Nanobody changes against a Microbacterium album toxin

The surface this nanobody covers on its target, a toxin from Microbacterium album, combines helices, strands and loops, with hydrophobic side chains lying among charged ones. All structures and binding effects described here are predicted by computation rather than measured in a laboratory.

Target sequence: MMAIEWRSSAFKHYPQEDAEHAIRHRKFVLEHFDIDIEDGKPFDLFIGPARDGRMLEVFINRSAPPVAKVFHVLHLKDKTKRRAREIIEQRKGQTP

Starting nanobody: EVQLVESGGGTVQPGGSLRLSCEVSGTTVSSIDVGWDRQAPGKQRELVATIIRGFAPMYADSVKGRFAISRDKDKNTVYLEMNNLKPEDTAVYYCDVDIVIRGIGVSIRSWGQGTQVTVSS

The predicted pose of the binder on its target:
Amino acid sequence: MMAIEWRSSAFKHYPQEDAEHAIRHRKFVLEHFDIDIEDGKPFDLFIGPARDGRMLEVFINRSAPPVAKVFHVLHLKDKTKRRAREIIEQRKGQTP
Amino acid sequence: EVQLVESGGGTVQPGGSLRLSCEVSGTTVSSIDVGWDRQAPGKQRELVATIIRGFAPMYADSVKGRFAISRDKDKNTVYLEMNNLKPEDTAVYYCDVDIVIRGIGVSIRSWGQGTQVTVSS
């Protein structure tokens, strides 16, 4: 049984099959990318290709196992890449 | 220093079964994302199965219903059960793991050396 909750708004631009492809073929994962303002819970950033190869950003809340909630699937935006780099650099400065 | 050792490959007839194993050291299989890739001669490497934390196992369409990925915490091992094998399943199979860099939260994928699976009559 699949323990994934898909928000219907997540598929405004891409169908579930492309999101699943991107998650399966993930090229980059950053844990605790941001906080969902609607529920105050952290979510992870997954970056991977759609079935046609276009890179997607997928936001996944994994804070309530065994359920993973996917609530954002969109083509990878430059601002998301910049934010990810900023977070990584911040965390590198804090890691002993 | 995560290390991966794949085994269980071999030659089988169409319709046959094999179980691949991947012994993991340097981390625990329950704390990382894991998977199996394959690469046939002249083709690009493709992901066939993965367990991502918080998700049920996911499979490529070409293997759904025939392959099953699992992990055993006691043996620190990832498995791929392959049933009803077809000639197009012939490939080198690689175990992969996502290693989360502590404190940063970025994942890095690592692969083993691979094990050959050949399906021929």

Residues are numbered sequentially along each chain, with no antibody numbering scheme. Those marked "target" belong to the toxin, and all others to the binder. Each round alters the parent, meaning the best design so far, and a change is carried forward only if the variant becomes the new parent.

Round 1. Problem: Ser107 in CDR3 shares a backbone hydrogen bond with target Val29. What does Ser107 to Ile do? Solution: The variant ranks worse and has no reliable pose. The parent's contacts do not explain why, since isoleucine could make the same backbone bond.

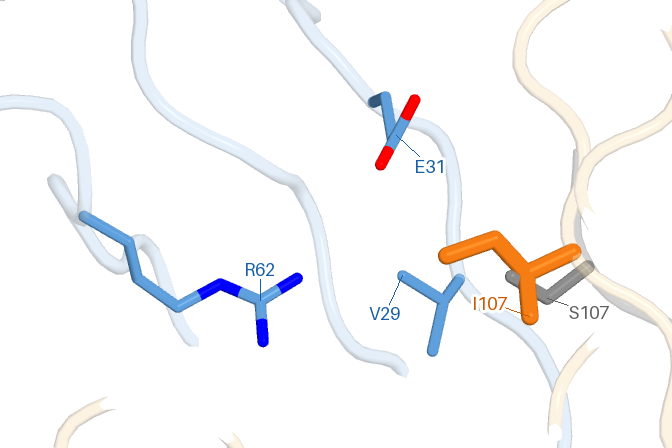
Ser107 to Ile near target Val29, Glu31 and Arg62, with the old side chain gray, the new one orange and target residues blue. Here and below, any dashes link polar atoms that lie close in one sampled model; a bond that most other predictions lack is treated as absent in the text.

Round 2. Problem: Asp98 in CDR3 forms a salt bridge with target Arg26, while Arg102 only grazes target Thr95. How do Asp98 to Lys and Arg102 to Gln fare together? Solution: Predicted affinity falls sharply, and the binder's placement becomes uncertain. A positive lysine facing an arginine is the likely cause, though the two changes are not separated.

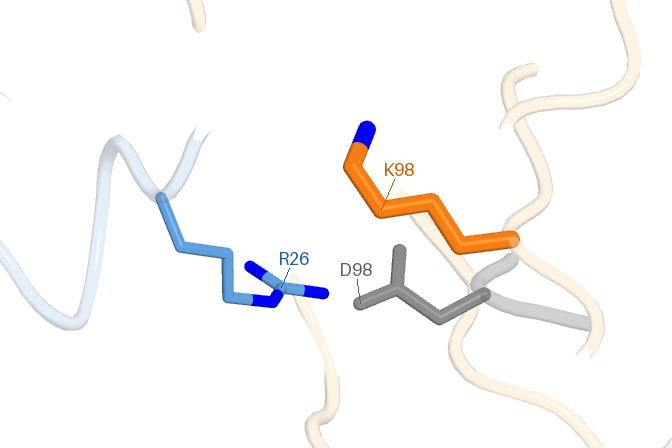
Asp98 to Lys beside target Arg26.

Round 3. Problem: Ile104 in CDR3 rests against target Ile88 and Lys92, with a backbone hydrogen bond to target Arg91. What follows from Ile104 to Pro? Solution: The design is predicted to bind more weakly. Proline keeps the hydrogen bond but lies against target Arg91, Gln94 and Pro96, and several contacts elsewhere rearrange. Losing isoleucine's hydrophobic fit on the helix probably outweighs the gains.

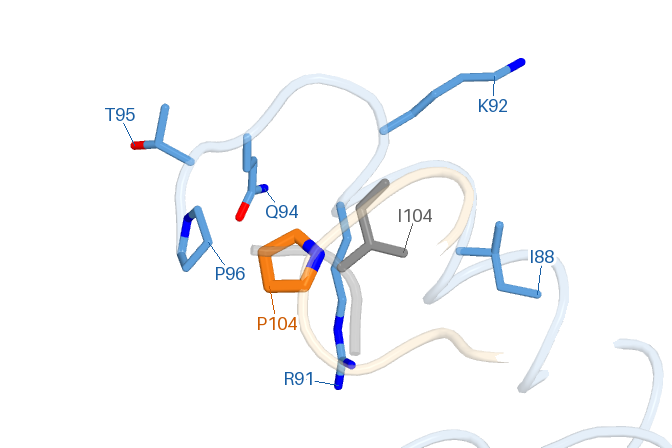
Ile104 to Pro among target Ile88, Arg91, Lys92, Gln94 and Pro96.

Round 4. Problem: Gly54 in CDR2 makes a backbone hydrogen bond with target Ala68. What is the effect of Gly54 to Glu? Solution: The ranking hardly moves, so the parent stays. Glutamate meets target Met2 instead, and Met58 gains a contact with target Trp6. These gains may simply offset the lost bond.

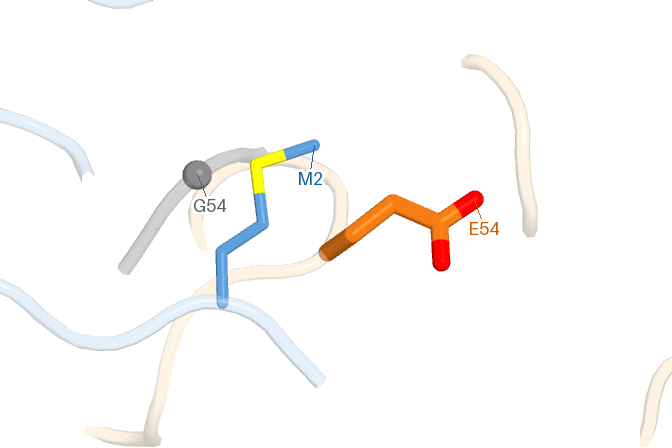
Gly54 to Glu beside target Met2, with the old binder laid onto the new pose.

Round 5. Problem: Asp98 pairs with the positive charge of target Arg26. How does Asp98 to Pro rank? Solution: It ranks far worse and yields no dependable pose. Both replacements tried here remove the negative charge, which suggests the salt bridge matters, although proline may also distort the backbone.

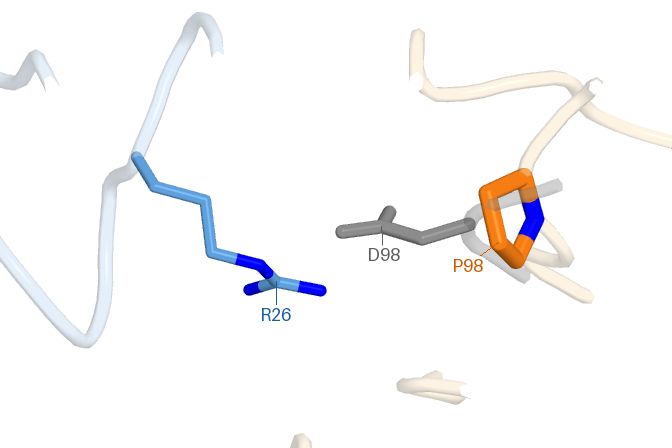
Asp98 to Pro beside target Arg26.

Round 6. Problem: Ser107 bonds to target Val29 through its backbone. What happens with Ser107 to Gly? Solution: Predicted affinity falls, and the model cannot place the binder with confidence. Glycine's flexibility may loosen this stretch of CDR3, but that remains a guess.

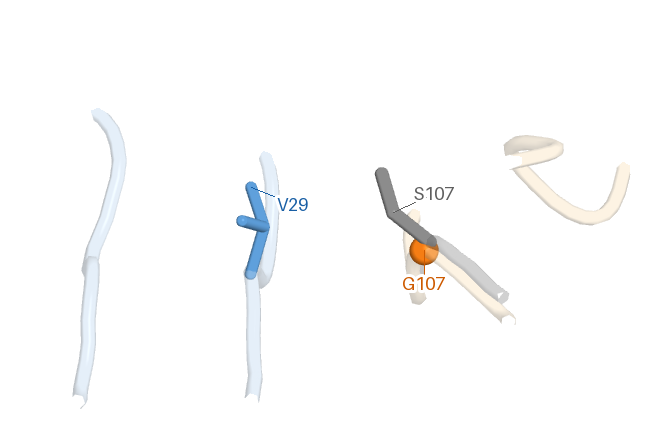
Ser107 to Gly beside target Val29.

Round 7. Problem: Ala56 in CDR2 touches target Met2, and Asp96 at the base of CDR3 just brushes target Arg26. What comes of combining Ala56 to Pro with Asp96 to Gly? Solution: The pair ranks better, and both changes enter the new parent. Pro56 sits against target Ile4, Gly96 has no lasting target contact, and Phe55 loses touch with target Arg62. Proline may steady CDR2 against the target's hydrophobic N-terminal segment, but neither change can be credited alone.

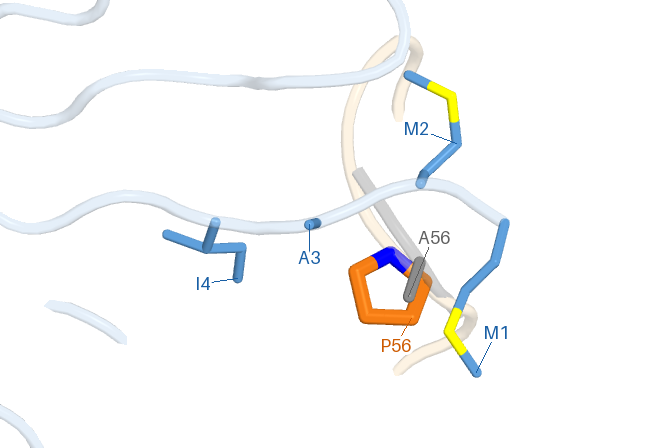
Ala56 to Pro beside target Met1, Met2, Ala3 and Ile4.

Round 8. Problem: Gly103 in CDR3 makes only glancing contact with target Arg91 and Thr95. How does Gly103 to Trp fare? Solution: Binding is predicted to be weaker. Tryptophan leans on target Thr95, while Arg109 loses its hydrogen bond to the backbone of target Arg26. This particularly large ring may nudge CDR3 out of position.

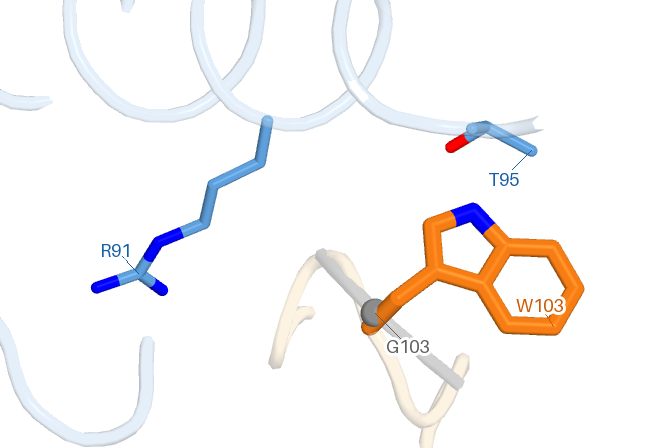
Gly103 to Trp near target Arg91 and Thr95.

Round 9. Problem: Thr50 in CDR2 lies against target Arg24 and hydrogen bonds to target Arg26. What does Thr50 to Gln do? Solution: The variant ranks worse. Glutamine keeps both interactions, but Met58 parts from target Ile23, so the longer side chain may disturb nearby packing.

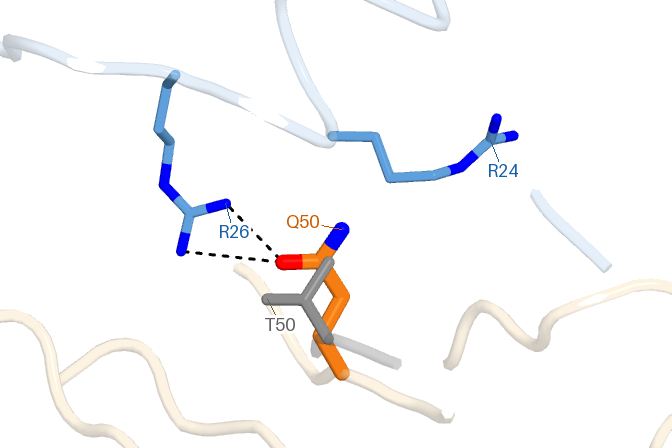
Thr50 to Gln beside target Arg24 and Arg26.

Round 10. Problem: Arg53 in CDR2 forms a salt bridge with target Glu31 but also sits near the like charge of target Arg62. What is the net effect of Arg53 to Asn? Solution: Predicted affinity falls. Asn53 makes a backbone hydrogen bond to target Arg62, and both charge interactions disappear. The salt bridge seems to be worth more than the repulsion costs.

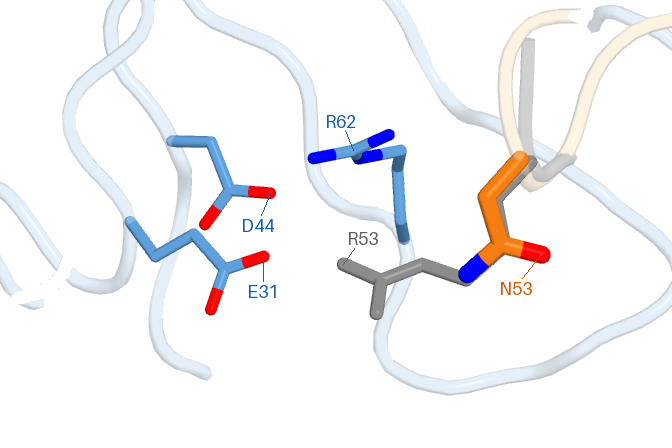
Arg53 to Asn near target Glu31, Asp44 and Arg62.

Round 11. Problem: Gly103 skims target Arg91 and Thr95. What follows from Gly103 to Phe? Solution: The design ranks about level with the parent, which is retained. Phenylalanine reaches target Pro96, the last residue of the chain. Since neither aromatic ring helps, this edge of the site appears to offer little useful packing.

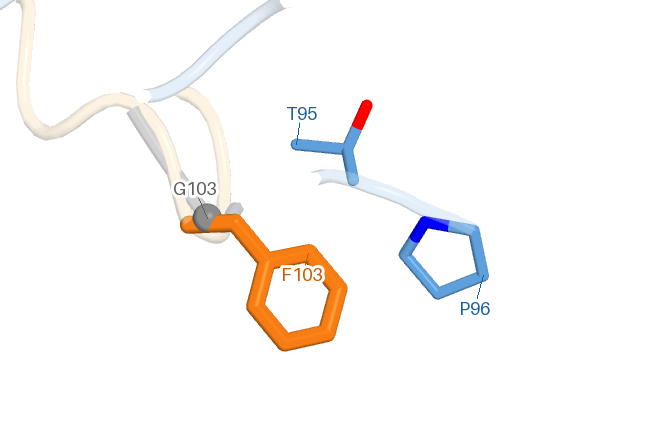
Gly103 to Phe near target Thr95 and Pro96.

Round 12. Problem: Ile52 in CDR2 nestles against target Ile23, Arg26 and Phe46. What happens with Ile52 to Lys? Solution: The variant is predicted to bind far more weakly, with no trustworthy pose. Lysine would put a positive charge between hydrophobic side chains and beside an arginine, probably a poor match on both counts.

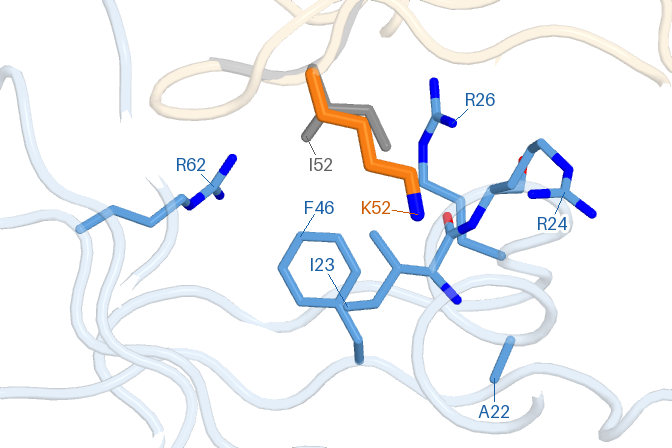
Ile52 to Lys near target Ile23, Arg26 and Phe46, with the variant laid onto the earlier design's pose.

Round 13. Problem: In the present parent, Ile104 contacts target Ile88, Arg91 and Lys92 and keeps its backbone bond to target Arg91. How does Ile104 to Pro fare in this setting? Solution: It ranks far worse, and no convincing pose emerges. Proline has now lost ground in two parents, suggesting that this spot needs isoleucine's reach or a less constrained backbone.

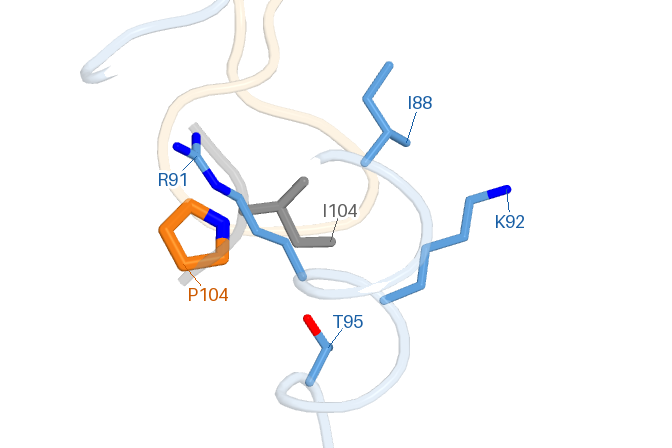
Ile104 to Pro near target Ile88, Arg91, Lys92 and Thr95.

Round 14. Problem: Ser107 still holds its backbone bond to target Val29. What does Ser107 to Ile do in the parent carrying Pro56 and Gly96? Solution: Predicted affinity rises, and this variant becomes the parent. Ile107 trades the bond for packing along target Arg26, Lys27 and Phe28. Asp33 in CDR1 moves its salt bridge from target Arg62 to target Arg26, and Phe55 gains contact with target Phe46 and Arg62. Meanwhile Thr50 loses its hydrogen bond, and Val100 leaves target Glu31. The contrast with round 1 suggests that this arrangement depends on Pro56, Gly96 or both.

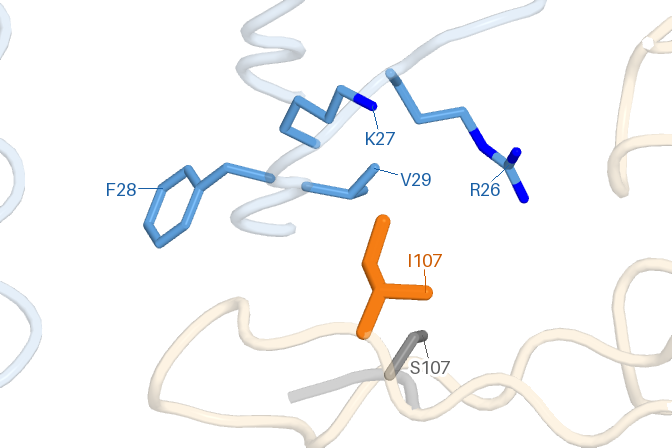
Ser107 to Ile along target Arg26, Lys27, Phe28 and Val29, with the old binder laid onto the new pose.

Round 15. Problem: Phe55 in CDR2 spreads across target Ile4, Ile23, Phe46, Ile60, Arg62 and Ala68. What is the effect of Phe55 to Leu? Solution: The design is predicted to bind much more tightly and takes over as parent. Leucine keeps only the contacts with target Phe46, Ile60 and Arg62. The shorter contact list does not explain the gain, but a smaller hydrophobic side chain may seat with less strain.

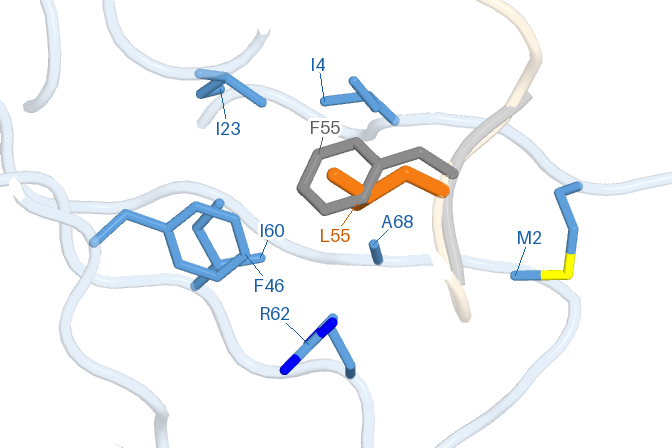
Phe55 to Leu among target Ile4, Ile23, Phe46, Ile60, Arg62 and Ala68.

Round 16. Problem: Pro56 lies along target Met2, Ala3 and Ile4. What comes of Pro56 to Gly? Solution: Predicted affinity falls steeply, so proline stays. Glycine retains only a faint contact with target Met2. Proline's ring probably supplies both a packing surface and stiffness in the loop.

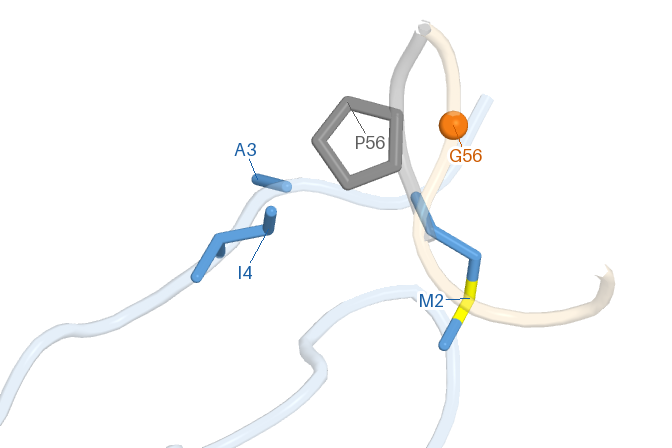
Pro56 to Gly beside target Met2, Ala3 and Ile4.

The best design overall comes from round 15 and combines Phe55 to Leu, Ala56 to Pro, Asp96 to Gly and Ser107 to Ile. It ranks far better than the start, and its interface is predicted with confidence.

Final nanobody: EVQLVESGGGTVQPGGSLRLSCEVSGTTVSSIDVGWDRQAPGKQRELVATIIRGLPPMYADSVKGRFAISRDKDKNTVYLEMNNLKPEDTAVYYCGVDIVIRGIGVIIRSWGQGTQVTVSS

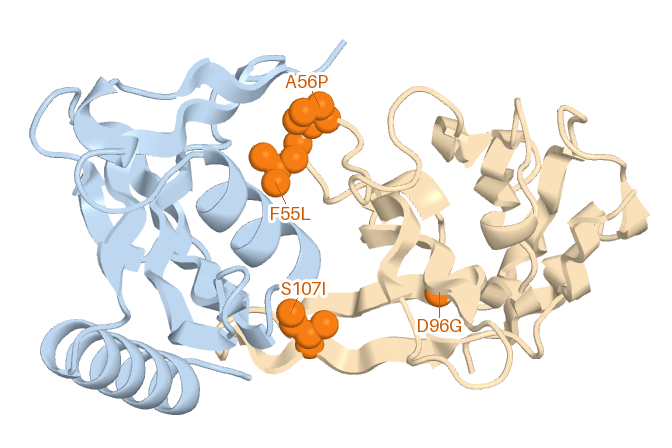
The final complex, with the target pale blue, the binder pale orange and the side chains that differ from the start as orange spheres.

The predictions favor a binder that combines compact hydrophobic side chains with well-placed charges. In CDR2, that means isoleucine at 52 against target Ile23 and Phe46, leucine at 55 against target Phe46 and Ile60, and proline at 56 along the target's N-terminal segment. In CDR3, it means isoleucine at 104 against target Ile88 and Lys92, and isoleucine at 107 beside target Phe28, though the latter helps only in the parent with Pro56 and Gly96. Among the charges, the predictions favor an acid at 98 facing target Arg26, which Asp33 also engages, and arginine at 53 facing target Glu31.

They disfavor lysine near target Arg26, proline at 98 or 104, glycine at 56 or 107, and lengthening Thr50 to glutamine. Aromatic bulk at 103 and glutamate at 54 bring no predicted benefit. On this surface, how a side chain fits appears to matter more than how many residues it touches.